Interviewer: The target is the long-chain acyl-CoA thioesterase FadM: MTEETALFEIRLKVRDYECDLQGIVNNANYQHYLEHARHEFLRSIGLSFADFHYRGIDFVVTRVEIDYKTPLTSGDSFTVSLNIKKEGVRWLFFQEIRNEKDGKLCVKGKVASVAVVNGRPKNCAEIDDVFNKILAERGSADSHS

The starting minibinder is: GISASEWARRMIEQAREYAESLAERARRIIEERGLDSLKVEVVVKVRDDDDNIIEEEVRPIEVEVA

Co-folded model of the target and the binder:
Amino acid sequence: MTEETALFEIRLKVRDYECDLQGIVNNANYQHYLEHARHEFLRSIGLSFADFHYRGIDFVVTRVEIDYKTPLTSGDSFTVSLNIKKEGVRWLFFQEIRNEKDGKLCVKGKVASVAVVNGRPKNCAEIDDVFNKILAERGSADSHS
Amino acid sequence: GISASEWARRMIEQAREYAESLAERARRIIEERGLDSLKVEVVVKVRDDDDNIIEEEVRPIEVEVA
């Protein structure tokens, strides 16, 4: 078995005010769902954007790749899953939105972020150590045979 | 329902607004922290039922300290 389990997942529901006049969730709300999931992930592992900002560390999104396949509509329940990978000075978030009613993949996202520490983009040990610990814990679980 | 082409057009139009919003957030941070520059890029693809790309938009924005 080579499939990976998502590192983190939340369940959300489309609300009527998130839809355009035709009942289709607009692009900005898809970005909000993905961002919310990233924030909840960080909170679940003891990190806070606000706390880091106060300390002079900003985790800045520099690239977003979004692949839209199937729209969500008003009243749909869906999951937002998340995996991470380090690439250079950036952390990549790989996210999927799936409709619960049929399991269909609605959106794939790849979001690149970088830590800006005292005004400079660089590796940030405080972030790297936590993320690497989480990956090592998942890697240990995924590697048994 | 909405046609695939209409949905694709809407997603692309709204991606432009999102890219500008993301760049503005990055600009405020670089101004506060004295960062020299930062590139922000948004890539959007919309696919049909056969997984073919029917629309694609790439919006790179270079954010610099004034």

Designer: All structures and binding effects here are computed, not measured.

Interviewer: The binder's helix residue I29 rests against target D58 and V60. What does I29→E do?

Designer: It scores below the starting design, which remains our reference. Glutamate only grazes V60, and its charge probably suits neither that hydrophobic side chain nor acidic D58.

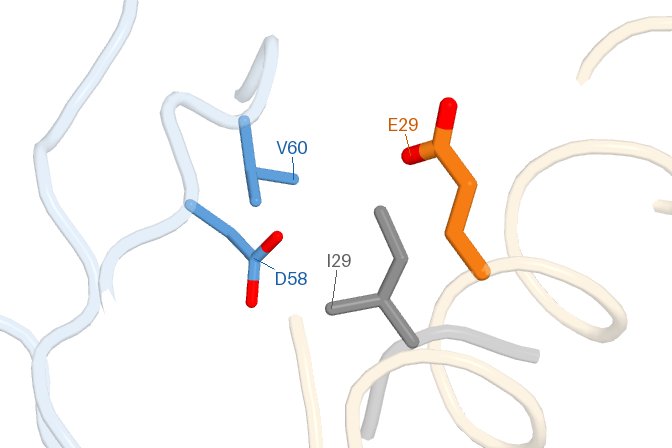
I29→E near D58 and V60, with the old side chain gray, the new orange and target residues blue. Dashes in these pictures mark polar contacts in a single prediction; some don't hold up in repeat predictions, and the text doesn't count them.

Interviewer: Binder R33 hydrogen-bonds to target H53, touches G56 and forms a salt bridge with D58. What about R33→H?

Designer: It outperforms the start in silico and becomes the reference. Histidine hydrogen-bonds to D58 and meets target V116, suggesting that a compact polar ring fits this mixed surface.

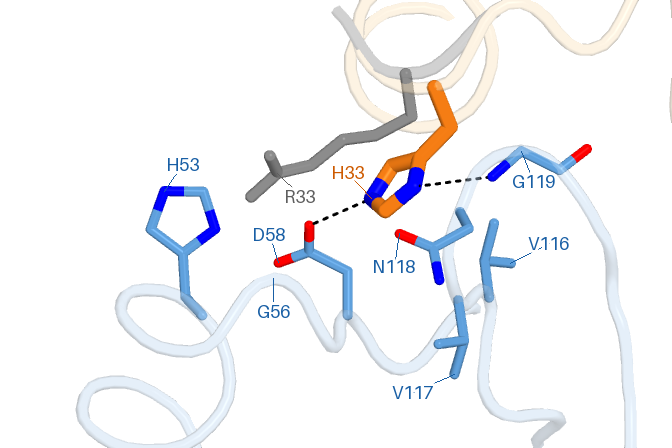
R33→H amid target H53, G56, D58 and V116.

Interviewer: On the binder's strand, V44 touches target Y68. How does V44→L fare?

Designer: The modelled interaction gets much weaker. Leucine still touches Y68, and although binder Q14 loses its backbone hydrogen bond to target N27, the contacts offer no clear explanation.

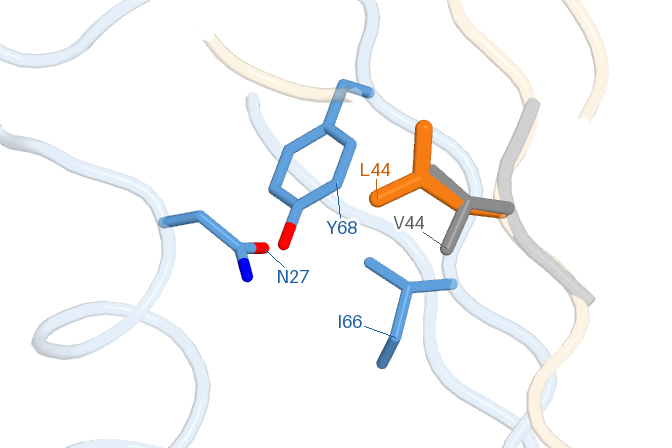
V44→L near target N27, I66 and Y68.

Interviewer: And E41→K/R47→N? Binder E41 and R47 form salt bridges with target R63 and D67, respectively.

Designer: The pair scores far below the reference. Backbone pairing with the target strand survives, but both bridges vanish and K41 faces positive R63. Poorer charge matching is plausible, though neither mutation is isolated.

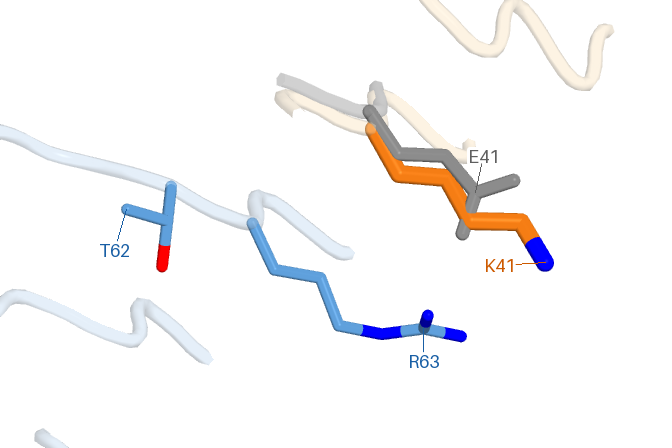
E41→K beside target T62 and R63.

Interviewer: Binder R25 pairs with target E35, while L38 lies against target V60 and T62. What comes of R25→H/L38→V?

Designer: It is predicted to be neutral and isn't kept. Histidine loses the salt bridge and only brushes target F59, while valine retains V60. That bridge seems dispensable.

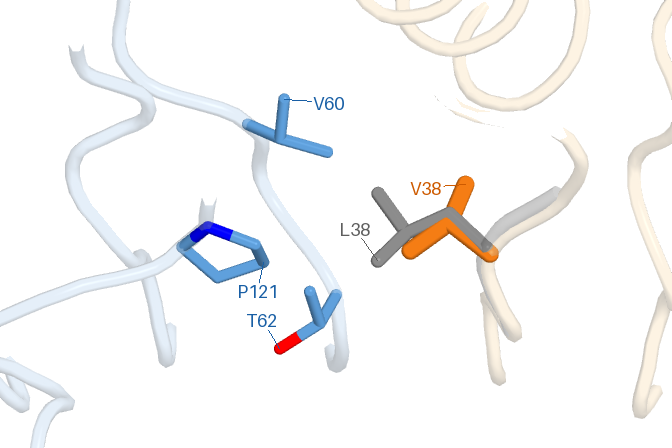
L38→V near target V60, T62 and P121.

Interviewer: Consider H33→W/R47→Y. Binder H33 contacts target D58 and V116, and R47 bridges to target D67.

Designer: Together they are predicted to diminish binding sharply. Tryptophan keeps the D58 bond but trades V116 for target G56, N118 and G119, while tyrosine loses the bridge. Binder L35 and L38 also lose contacts. Bulk, lost charge or both could be responsible.

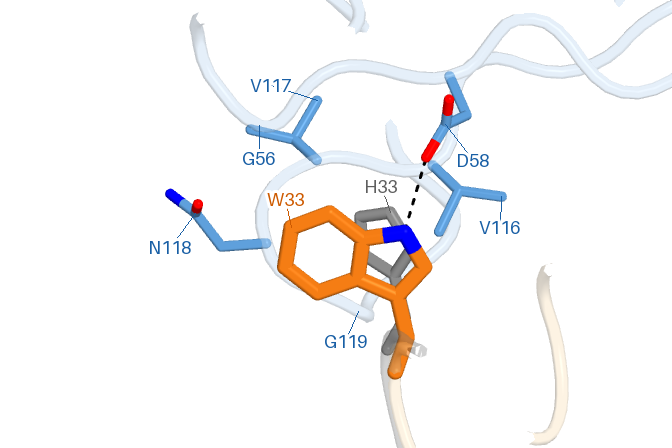
H33→W among target G56, D58, V116, N118 and G119.

Interviewer: What about R10→Q/K45→P? Binder R10 bridges to target D20, and K45 bonds through its backbone to target I66 and Y68.

Designer: This round underperforms badly in silico, and those interactions disappear. Proline lacks the amide hydrogen needed for strand pairing, a likely cause, although the lost bridge may contribute.

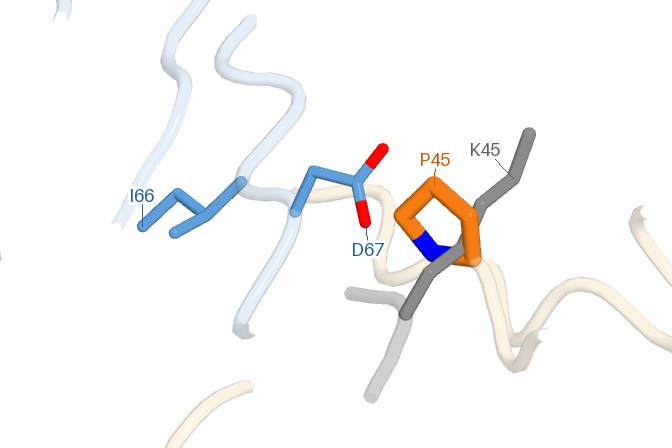
K45→P beside target I66 and D67.

Interviewer: And H33→S, replacing the ring that contacts target D58 and V116?

Designer: It is predicted to be deleterious. Serine bonds to the backbone of target G119 instead, and is probably too short to span histidine's partners.

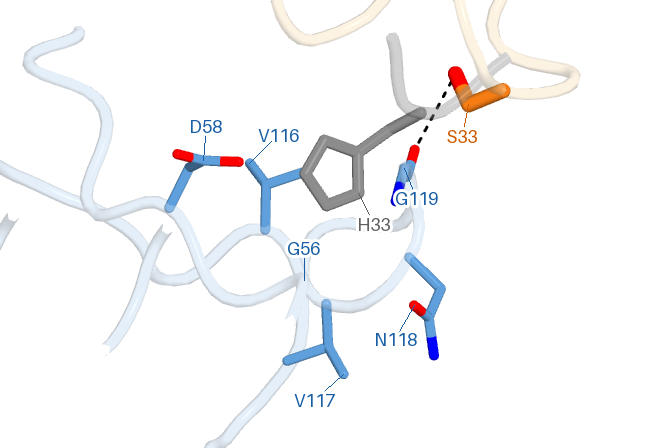
H33→S near target D58, V116 and G119.

Interviewer: Binder A15 and A26 scarcely reach target N27 and V60, respectively. What does A15→I/A26→Q do?

Designer: It scores level with the reference, which stays. Isoleucine still only skims N27, while glutamine hydrogen-bonds to the backbone of target V61. That bond may merely repay the cost of shedding water.

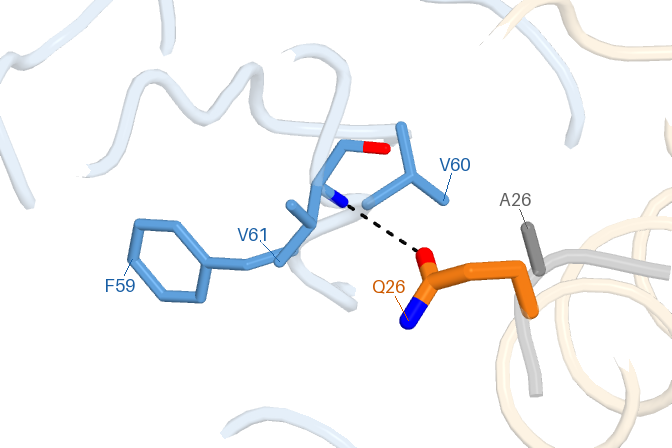
A26→Q beside target F59, V60 and V61.

Interviewer: Binder M11 sits against target N26, N27 and Y68. How about M11→L?

Designer: The modelled interaction is essentially unchanged, so methionine stays. Leucine retains N27 and Y68, apparently an adequate hydrophobic substitute.

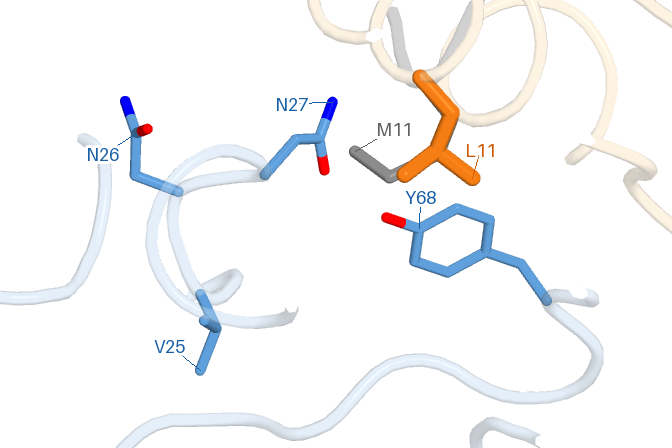
M11→L near target N26, N27 and Y68.

Interviewer: Binder W7 nestles among target I24, Y30, Y68 and P71, and E32 lies near the target's like-charged D58. What happens with W7→S/E32→Q?

Designer: Predicted binding drops steeply. Serine has no lasting target contact, and glutamine just brushes target H53. Losing the large aromatic surface probably outweighs any relief of repulsion, though the effects aren't separated.

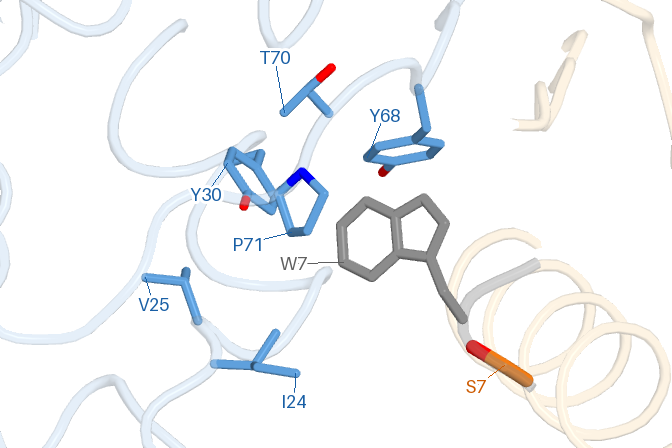
W7→S amid target I24, Y30, Y68 and P71.

Interviewer: Binder Y18 touches target Q31 and V64. And Y18→M?

Designer: It is predicted to be neutral, and tyrosine stays. Methionine contacts target I66 instead, suggesting that this patch doesn't require a ring.

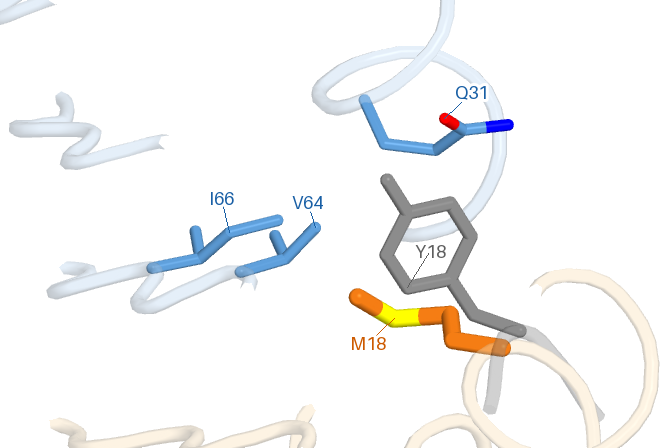
Y18→M near target Q31, V64 and I66.

Interviewer: What about E41→I, replacing the salt-bridge partner of target R63?

Designer: It ties with the reference in silico and isn't adopted. Isoleucine keeps the backbone bonds to target T62 and V64 and still leans on R63. Losing this bridge alone therefore seems unlikely to explain E41→K/R47→N.

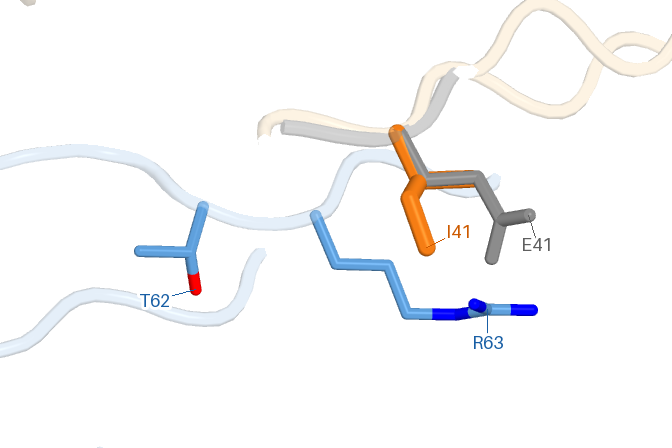
E41→I beside target T62 and R63.

Interviewer: Take Y18→Q/L35→Y. Binder Y18 meets target Q31 and V64, and loop residue L35 touches target P121.

Designer: The pair scores far below the reference. Glutamine makes only glancing contacts, while the new tyrosine adds target G119 and binder H33 loses target V116. Since methionine is tolerated at 18, polarity there may hurt, but so may crowding at the loop.

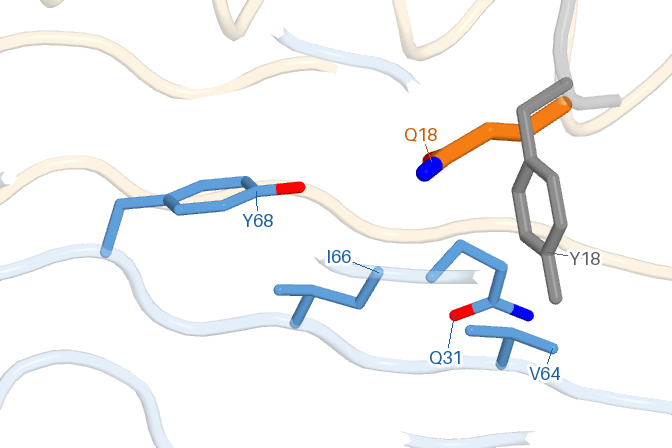
Y18→Q near target Q31, V64, I66 and Y68.

Interviewer: Binder L22 lies against target V61 and V64. What does L22→A do?

Designer: The modelled interaction becomes far weaker. Alanine makes no stable target contact, and binder R25 loses its bridge to target E35. Leucine's reach to those valines probably anchors the helix.

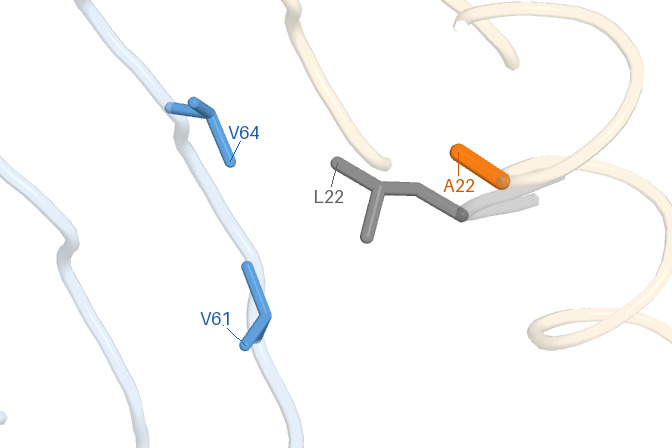
L22→A facing target V61 and V64.

Interviewer: And M11→I/K45→R? Binder M11 touches target N26, N27 and Y68, while K45 pairs with the target strand and touches its D67.

Designer: This is predicted to boost binding and becomes the reference. Arginine keeps the backbone pairing and forms salt bridges with target E65 and D67, despite nearby R63. Isoleucine retains N27 and Y68, and binder W7 gains a hydrogen bond to N27. The bridges are a plausible reason, but neither mutation is tested alone.

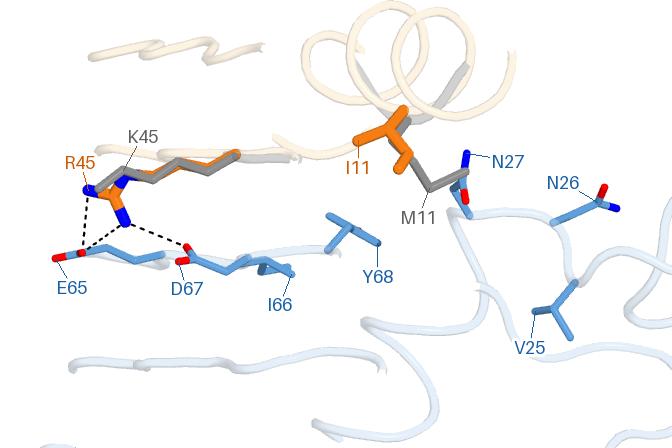
M11→I/K45→R with target N27, E65, D67 and Y68.

Interviewer: Binder V44 still touches target Y68. How does V44→L fare on this reference?

Designer: Here it is predicted to be neutral, so valine stays. Leucine contacts target I66 as well as Y68. The contrast with its earlier large penalty suggests that its effect depends on the surrounding binder residues.

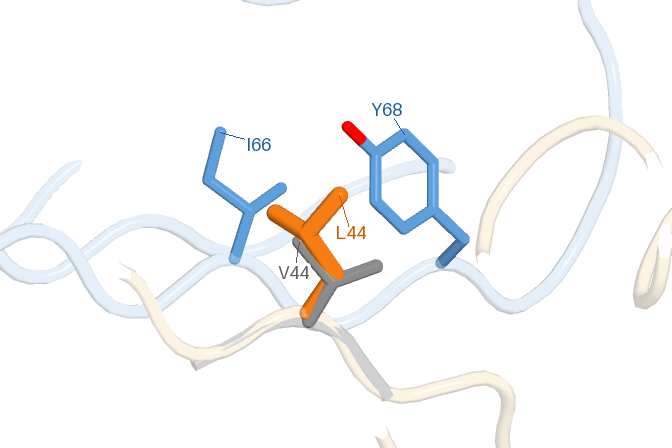
V44→L beside target I66 and Y68.

Interviewer: Which design is best overall?

Designer: The one carrying M11→I/R33→H/K45→R, which scores far above the start: GISASEWARRIIEQAREYAESLAERARRIIEEHGLDSLKVEVVVRVRDDDDNIIEEEVRPIEVEVA

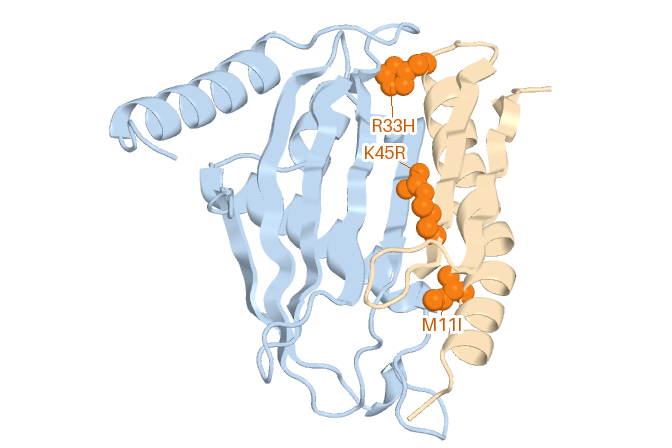
The final complex, with the target pale blue, the binder pale orange and the side chains from M11→I/R33→H/K45→R as orange spheres.

Interviewer: What does this target want from a binder?

Designer: The predictions favor a strand whose residues 41, 43, 45 and 47 pair with the target backbone from T62 to Y68, with arginines at 45 and 47 facing the target's acidic E65/D67 patch. On the helix, they favor hydrophobic bulk: leucine at 22, isoleucine at 29, a sizeable nonpolar residue at 11, tyrosine or methionine at 18, and probably tryptophan at 7. Histidine does best among the residues tried at 33, beside target D58 and V116.

They argue against shrinking binder residue 22, placing an acid at 29 or serine at 33, and enlarging 44 without regard to context. Less certainly, since the evidence comes from paired mutations, they disfavor proline at 45, lysine at 41, glutamine at 18, loss of charge at 47 and bulky aromatics at 33 or 35.